Editing a nanobody against a glutathione transferase

A helical leucine, gripped by CDR1 and CDR2 of the starting nanobody, marks this site on a glutathione transferase from Protostomia. All structures and binding outcomes here are computed predictions, not measurements.

Target: MEYKFYYFPGRGLGEIARQIFALAGVHYEDIRVTQDKWPEIKPLMPFEQMPVLEVDGQQIPQSLAIARYLARKYGILI

Starting nanobody: QVQLVESGGGLVQPGRSLRLSCAASGYTSSPPFMAWYRQAPGKQRELVASINSSGRTYYADSVKGRFTISRDNGKNTVYLQMNSLKPEDTAVYYCNVILEDYWGQGTQVTVSS

The predicted pose of the binder on its target:
């Protein structure tokens, strides 16, 4: 599994996914989009929103969907 | 060491086509976002087109339907196919890795009768 996780540098809505990765001991590429770069990146994201999780090239938008996907996959109750 | 090298610019007549290439070296993995910008004399640099690692694209309104951005993820290369060129497209075209703010030297495109 190749994971890329796209979100702002701060905790916010992305923190749950980052915590699940850490608890599961799973490697991922943490793509931090700074606020000044977001206007240029926004049109390239599904629904023009973050967070987004990319799994082997396929993008999963929306923070709750990402958390449910990871929690279910790695057996973590949330 | 990260380097971006643009190529494919030149002088062409209106209505003709050019294909720009940008080779990105010094990366161990594909950059997540790559873009083409242009700057005409006396104007601000403007975004022309961008592409993410999954192939999703964005185009400025002024180039939609005429320009196509693409990338080769295996070679860290991004392309800009420019069709139906107009004098207004005359500019230096720059390749950019958006999040890391790396810029190439640019390639001149001149569209003139």

Numbering runs sequentially along each chain, with no antibody scheme. The leucine is target L44, which forms a hydrophobic patch with Y6, I41 and M45. Binder F33 lies against this patch, CDR2 follows target P43 to P46, and CDR3 meets the helix carrying target K37 and E40.

Step 1. The P32A+Y58V variant is predicted to bind about as tightly as the starting design, which remains the incumbent. In CDR1, alanine keeps proline's packing against target Y6 and I31. In CDR2, valine holds target P43 and reaches L44, while binder N52 loses its packing on that leucine, perhaps an even exchange.

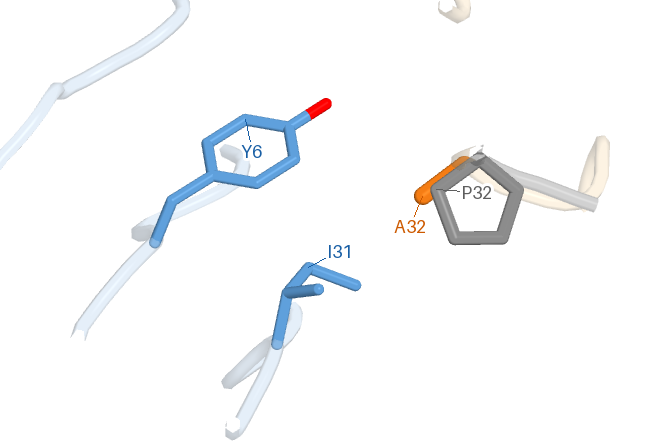
P32A beside target Y6 and I31, with the old side chain gray, the new one orange and target residues blue. Only one of the repeated predictions is pictured each time, with dashes for its possible hydrogen bonds; a bond that most other predictions lack is treated as absent in the text.

Step 2. In this binder, S30T+N52S is predicted to boost binding, and both edits are carried forward. Threonine in CDR1 only grazes target K4, as serine did. Shortening binder residue 52 gives up a hydrogen bond to the backbone of target L44 and most of the packing there. Nearby, binder S54 gains a hydrogen bond to target Q59, while binder S53 loses one to target Y6. These exchanges do not readily explain the gain.

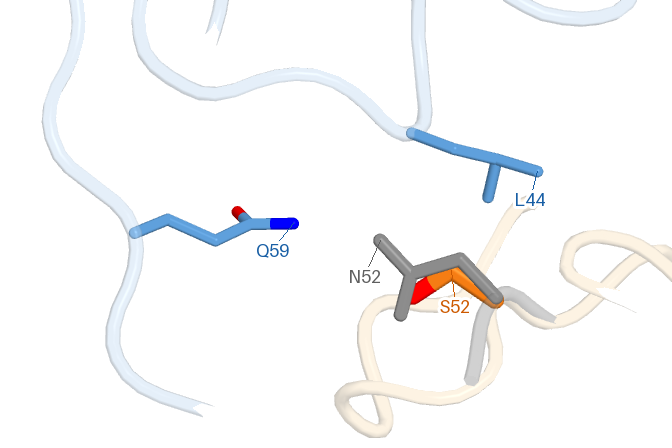
N52S with target L44 and Q59.

Step 3. P31I+R56I+Y58K is a probable improvement in modelled binding and becomes the incumbent. Isoleucine in CDR2 drops arginine's hydrogen bond to target Q59 but still covers L44, M45 and P46, a nonpolar stretch suited to an aliphatic side chain. Lysine takes over tyrosine's contact with target P43, and binder residue 31 has no lasting contact before or after. No single edit can be credited.

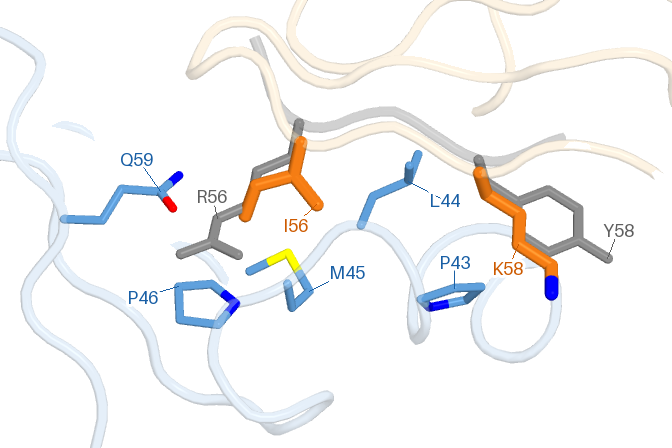
R56I+Y58K along target P43, L44, M45 and P46.

Step 4. In our screen, T30V+I56R is predicted to leave binding about unchanged, so the incumbent stays. Valine brushes target K4 just as threonine does. The restored arginine covers target L44, M45 and P46, presumably because its methylene chain can stand in for isoleucine.

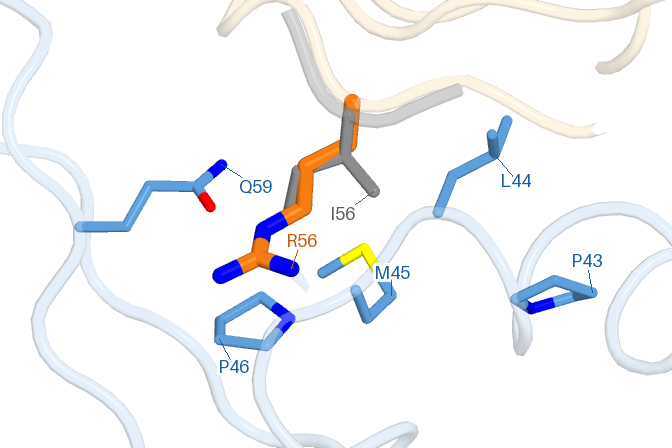
I56R beside target L44, M45 and P46.

Step 5. The F33M+D101E variant is predicted to bind far less tightly than the incumbent and is dropped. Methionine reaches the same patch as phenylalanine, but glutamate in CDR3 loses aspartate's salt bridge to target K37. The backbone hydrogen bond from binder I98 to that lysine also goes, as does some neighbouring packing, although binder S29 gains a hydrogen bond to target E2. The missing ring, the released lysine or both could be responsible.

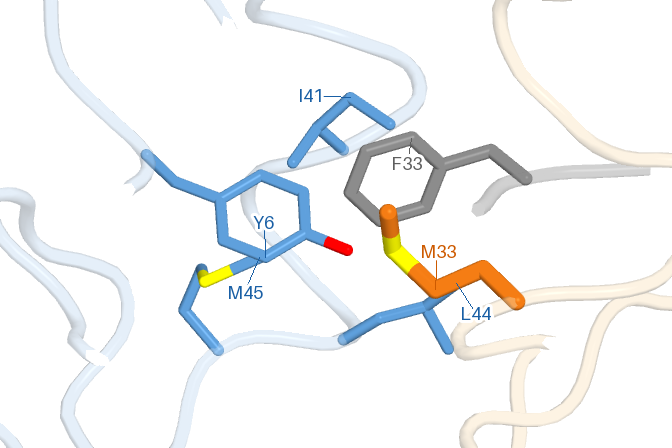
F33M among target Y6, I41, L44 and M45.

Step 6. Here F33Y+S53T sharply reduces predicted binding and is not kept. Tyrosine retains the patch and adds hydrogen bonds to target E54 and Q59, and threonine bonds to the same glutamate, which serine only skimmed. However, binder P32, S50 and I56 lose packing on target I31, L44 and M45, respectively. The new polar bonds may not repay that loss and the cost of shedding water.

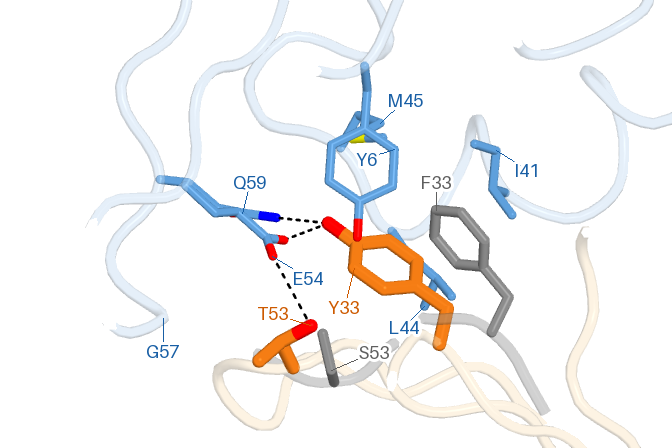
F33Y+S53T with target Y6, L44, M45, E54 and Q59.

Step 7. I56R+I98L is a probable wash in the prediction, and the incumbent stands. Arginine again preserves the CDR2 packing. In CDR3, leucine keeps target I41 but loses isoleucine's packing on target E40 and its backbone hydrogen bond to K37, so those contacts seem dispensable here.

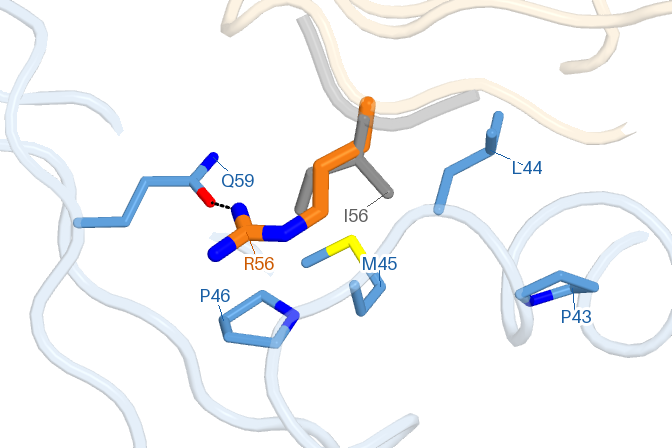
I56R near target P43 to P46 and Q59.

Step 8. The screen predicts that F33W+I98W greatly weakens binding, and the pair is discarded. The variant cannot be placed reliably on the target, so its contacts are unknown. The original phenylalanine and isoleucine both lean on target I41, and two indole rings may be too much for that shared space.

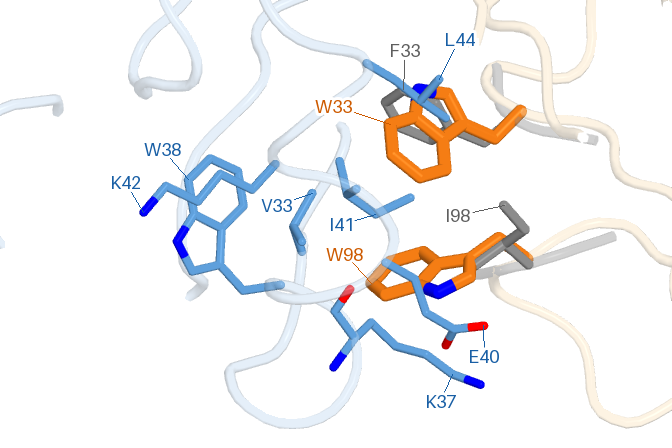
F33W+I98W laid onto the earlier design's pose, with target V33, K37, E40, I41 and L44.

Step 9. The S54A+E100D variant is predicted to bind more tightly than the incumbent and replaces it. Alanine in CDR2 gives up serine's hydrogen bond to target Q59 but still rests against it. Binder residue 100, in CDR3, makes no persistent contact as either acid. Elsewhere, binder T30 gains a backbone hydrogen bond to target K4, hinting at a small reseating that cannot be assigned to either edit.

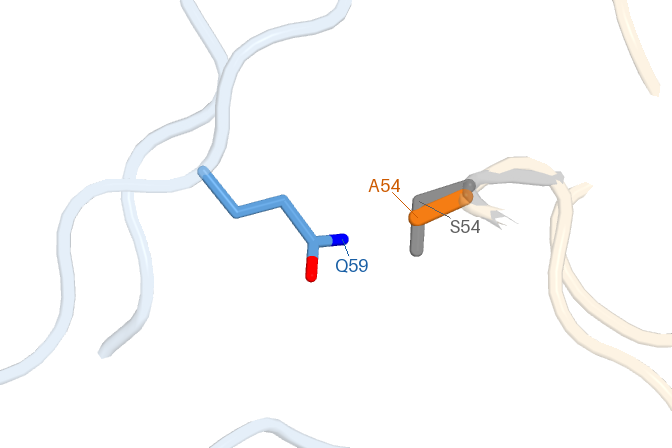
S54A beside target Q59.

Step 10. In this binder, P32A+F33R is expected to reduce binding severely and is dropped. No dependable binding geometry emerges. Since P32A was tolerated in step 1, suspicion falls on arginine, which would bring a charge to the nonpolar patch that phenylalanine covers.

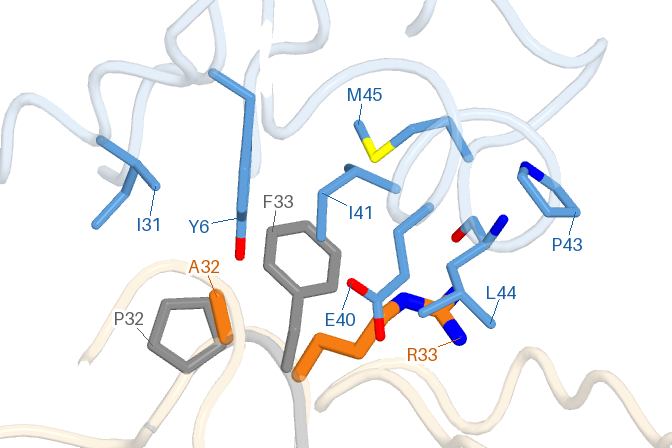
P32A+F33R laid onto the earlier design's pose, with target Y6, I31, I41, L44 and M45.

Step 11. S29I+I98W is a probable impairment of computed binding, so the incumbent stays. Isoleucine in CDR1 touches target E29 but cannot make serine's hydrogen bond to it. Tryptophan keeps target E40 and I41 and reaches L44, yet the backbone bond to target K37 disappears, and binder L99 leaves target V33 and K37. The larger ring may displace CDR3, a cost that new contacts elsewhere apparently do not offset.

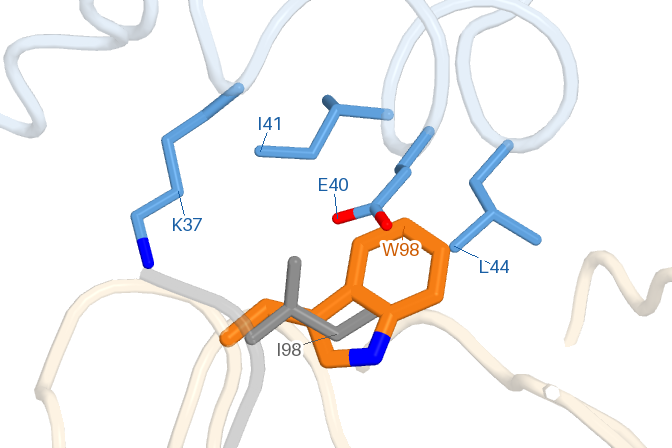
I98W with target K37, E40, I41 and L44.

Step 12. In our screen, S53G+I56V+I98L is predicted to weaken binding and is set aside. Glycine loses serine's faint contact with target Y6 and E54, and valine keeps target L44 but no longer reaches M45 or P46. Leucine gives up target E40, while binder L99 comes off target K37. As I98L was tolerated in step 7, the trimmed CDR2 is the likelier cause.

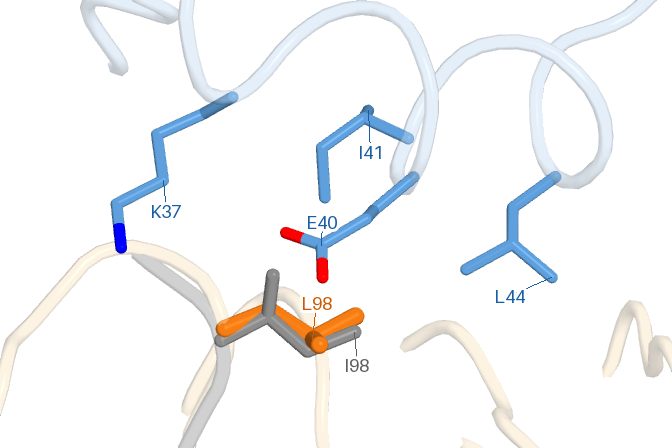
I98L beside target K37, E40, I41 and L44.

Step 13. The T30L+S50T variant is predicted to bind much less tightly than the incumbent and is dropped. With leucine, CDR1 loses the backbone bond to target K4, along with the hydrogen bond to target E29 and proline's packing on target Y6. Threonine only skims target E40 and L44, where serine sat snugly on the leucine, and binder A54 leaves target Q59. Added bulk at either position may unseat the loops.

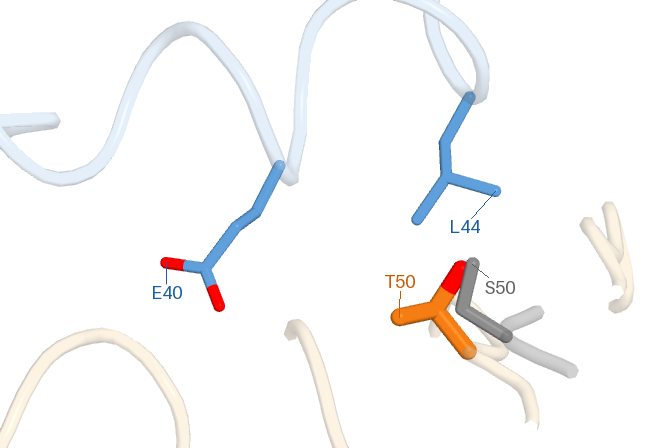
S50T with target E40 and L44.

Step 14. Here P32V+I98N+D101Q greatly reduces predicted binding and is not kept. The complex is too uncertain for contacts to be read. Chemically, the edits free the backbone beside target Y6 and I31, offer a polar amide to target I41 and remove the charge paired with target K37. Any of these could contribute.

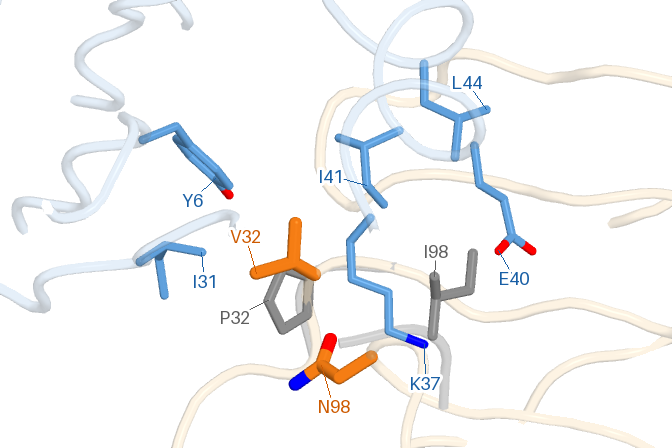
P32V+I98N laid onto the earlier design's pose, with target Y6, I31, K37, E40 and I41.

Step 15. F33W+I51N+N96D is a probable large impairment of modelled binding, and the incumbent stands. Again there is no trustworthy arrangement to inspect. Tryptophan enlarges the central ring, while binder I51 and N96 previously only brushed target L44 and E40, respectively. An aspartate near that glutamate could be repelled.

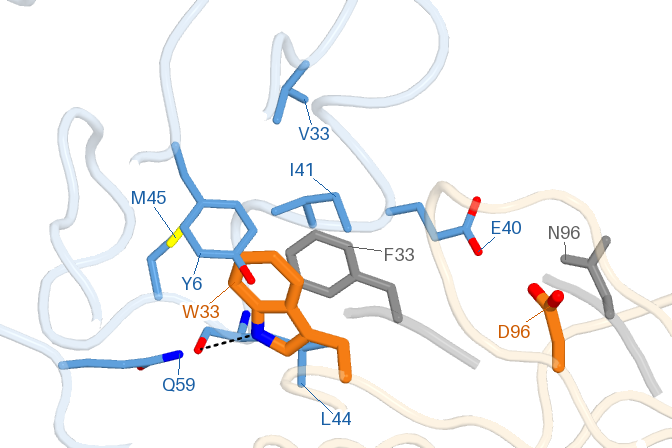
F33W+N96D with target Y6, E40, I41, L44 and M45.

Step 16. The screen predicts that S29E+I56R leaves binding much the same, and neither edit is kept. Serine's hydrogen bond to target E29 gives way to a glutamate lying against it and near target E2. The like charges seem to cost little, perhaps because water screens them. Arginine once more matches isoleucine's packing.

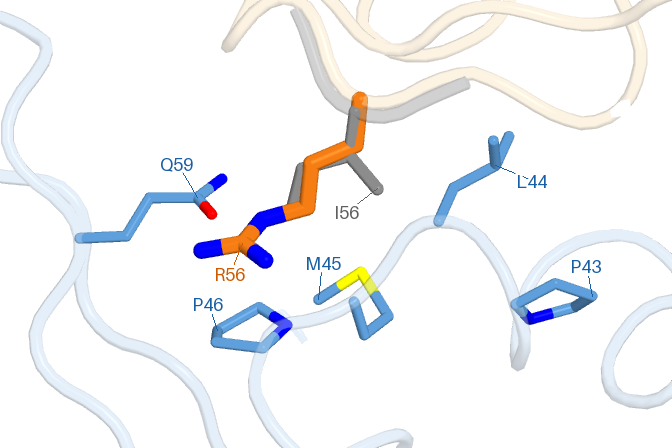
I56R alongside target L44, M45, P46 and Q59.

Step 17. The S29H+I51V+T57H variant is predicted to bind about as tightly as the incumbent, which stays. Histidine replaces the hydrogen bond to target E29 with packing, and binder T30 loses its backbone bond to target K4, suggesting that neither bond is essential. The two CDR2 positions remain at the margin of target L44.

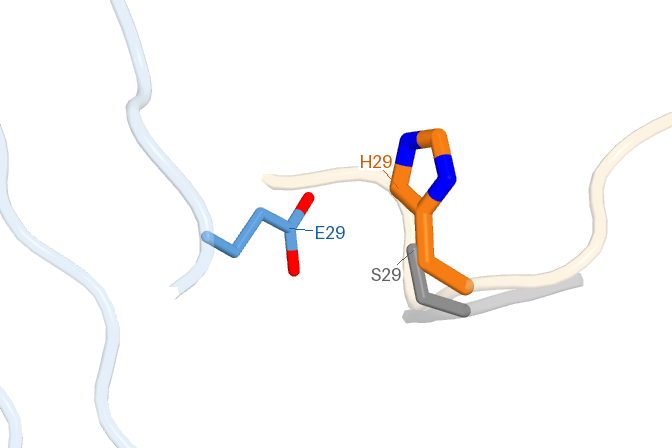
S29H beside target E29.

Step 18. In this binder, F33W+I51N+A54W does not appreciably alter predicted binding and is not adopted. Binder W33 keeps the patch and extends to target I31 and V33. Binder W54 spreads from target Q59 onto Y6, M45 and P46, with hydrogen bonds to target E54 and Q59. Binder residue 51 stays marginal, and the backbone bond to target K4 is lost. Set against step 15, this suggests that N96D was harmful there, that A54W compensates here, or both.

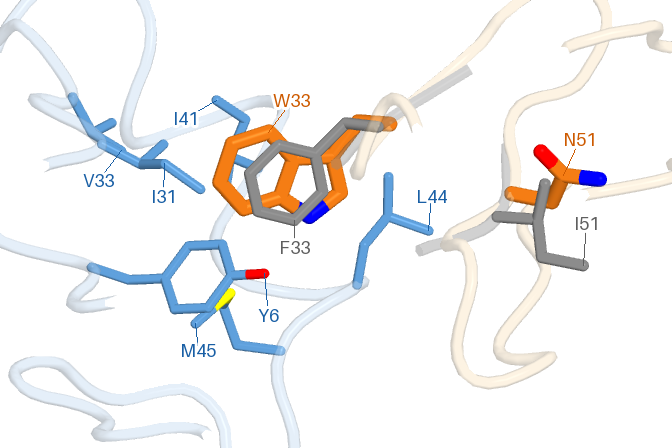
F33W+I51N among target Y6, I31, V33, I41, L44 and M45.

The best design overall comes from step 9 and carries S30T+P31I+N52S+S54A+R56I+Y58K+E100D. It is predicted to bind far better than the starting nanobody, with moderate confidence in the modelled interface.

Final nanobody: QVQLVESGGGLVQPGRSLRLSCAASGYTSTIPFMAWYRQAPGKQRELVASISSAGITKYADSVKGRFTISRDNGKNTVYLQMNSLKPEDTAVYYCNVILDDYWGQGTQVTVSS

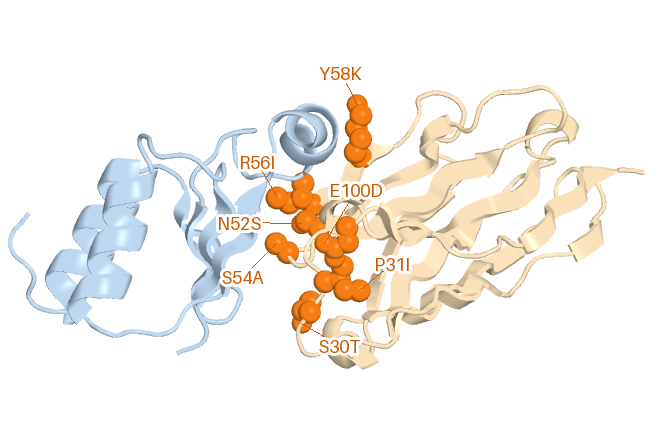
The whole final complex, with the target pale blue, the binder pale orange and side chains that differ from the start as orange spheres.

The predictions favor a binder that covers target Y6, I41, L44 and M45 with phenylalanine at position 33. Tryptophan is accommodated there in only one combination, and variants carrying methionine, tyrosine or arginine fare much worse, though always alongside other edits. In CDR3, they favor isoleucine or leucine at 98 against target I41, leucine at 99, and aspartate at 101 paired with target K37. In CDR2, position 56 should span target L44 to P46, as isoleucine and arginine do, with serines at 50, 52 and 53 and alanine sufficient at 54. Binder position 29 is comparatively permissive.

The changes to avoid, as far as combined edits can show, are tryptophan or asparagine at binder position 98, loss of the salt bridge, a shorter side chain at 56, extra bulk at 30 and 50 together, and an acid near target E40. Extra hydrogen bonds alone do not reliably improve predicted binding, and the favored designs keep the hydrophobic core of the interface intact while adjusting its rim.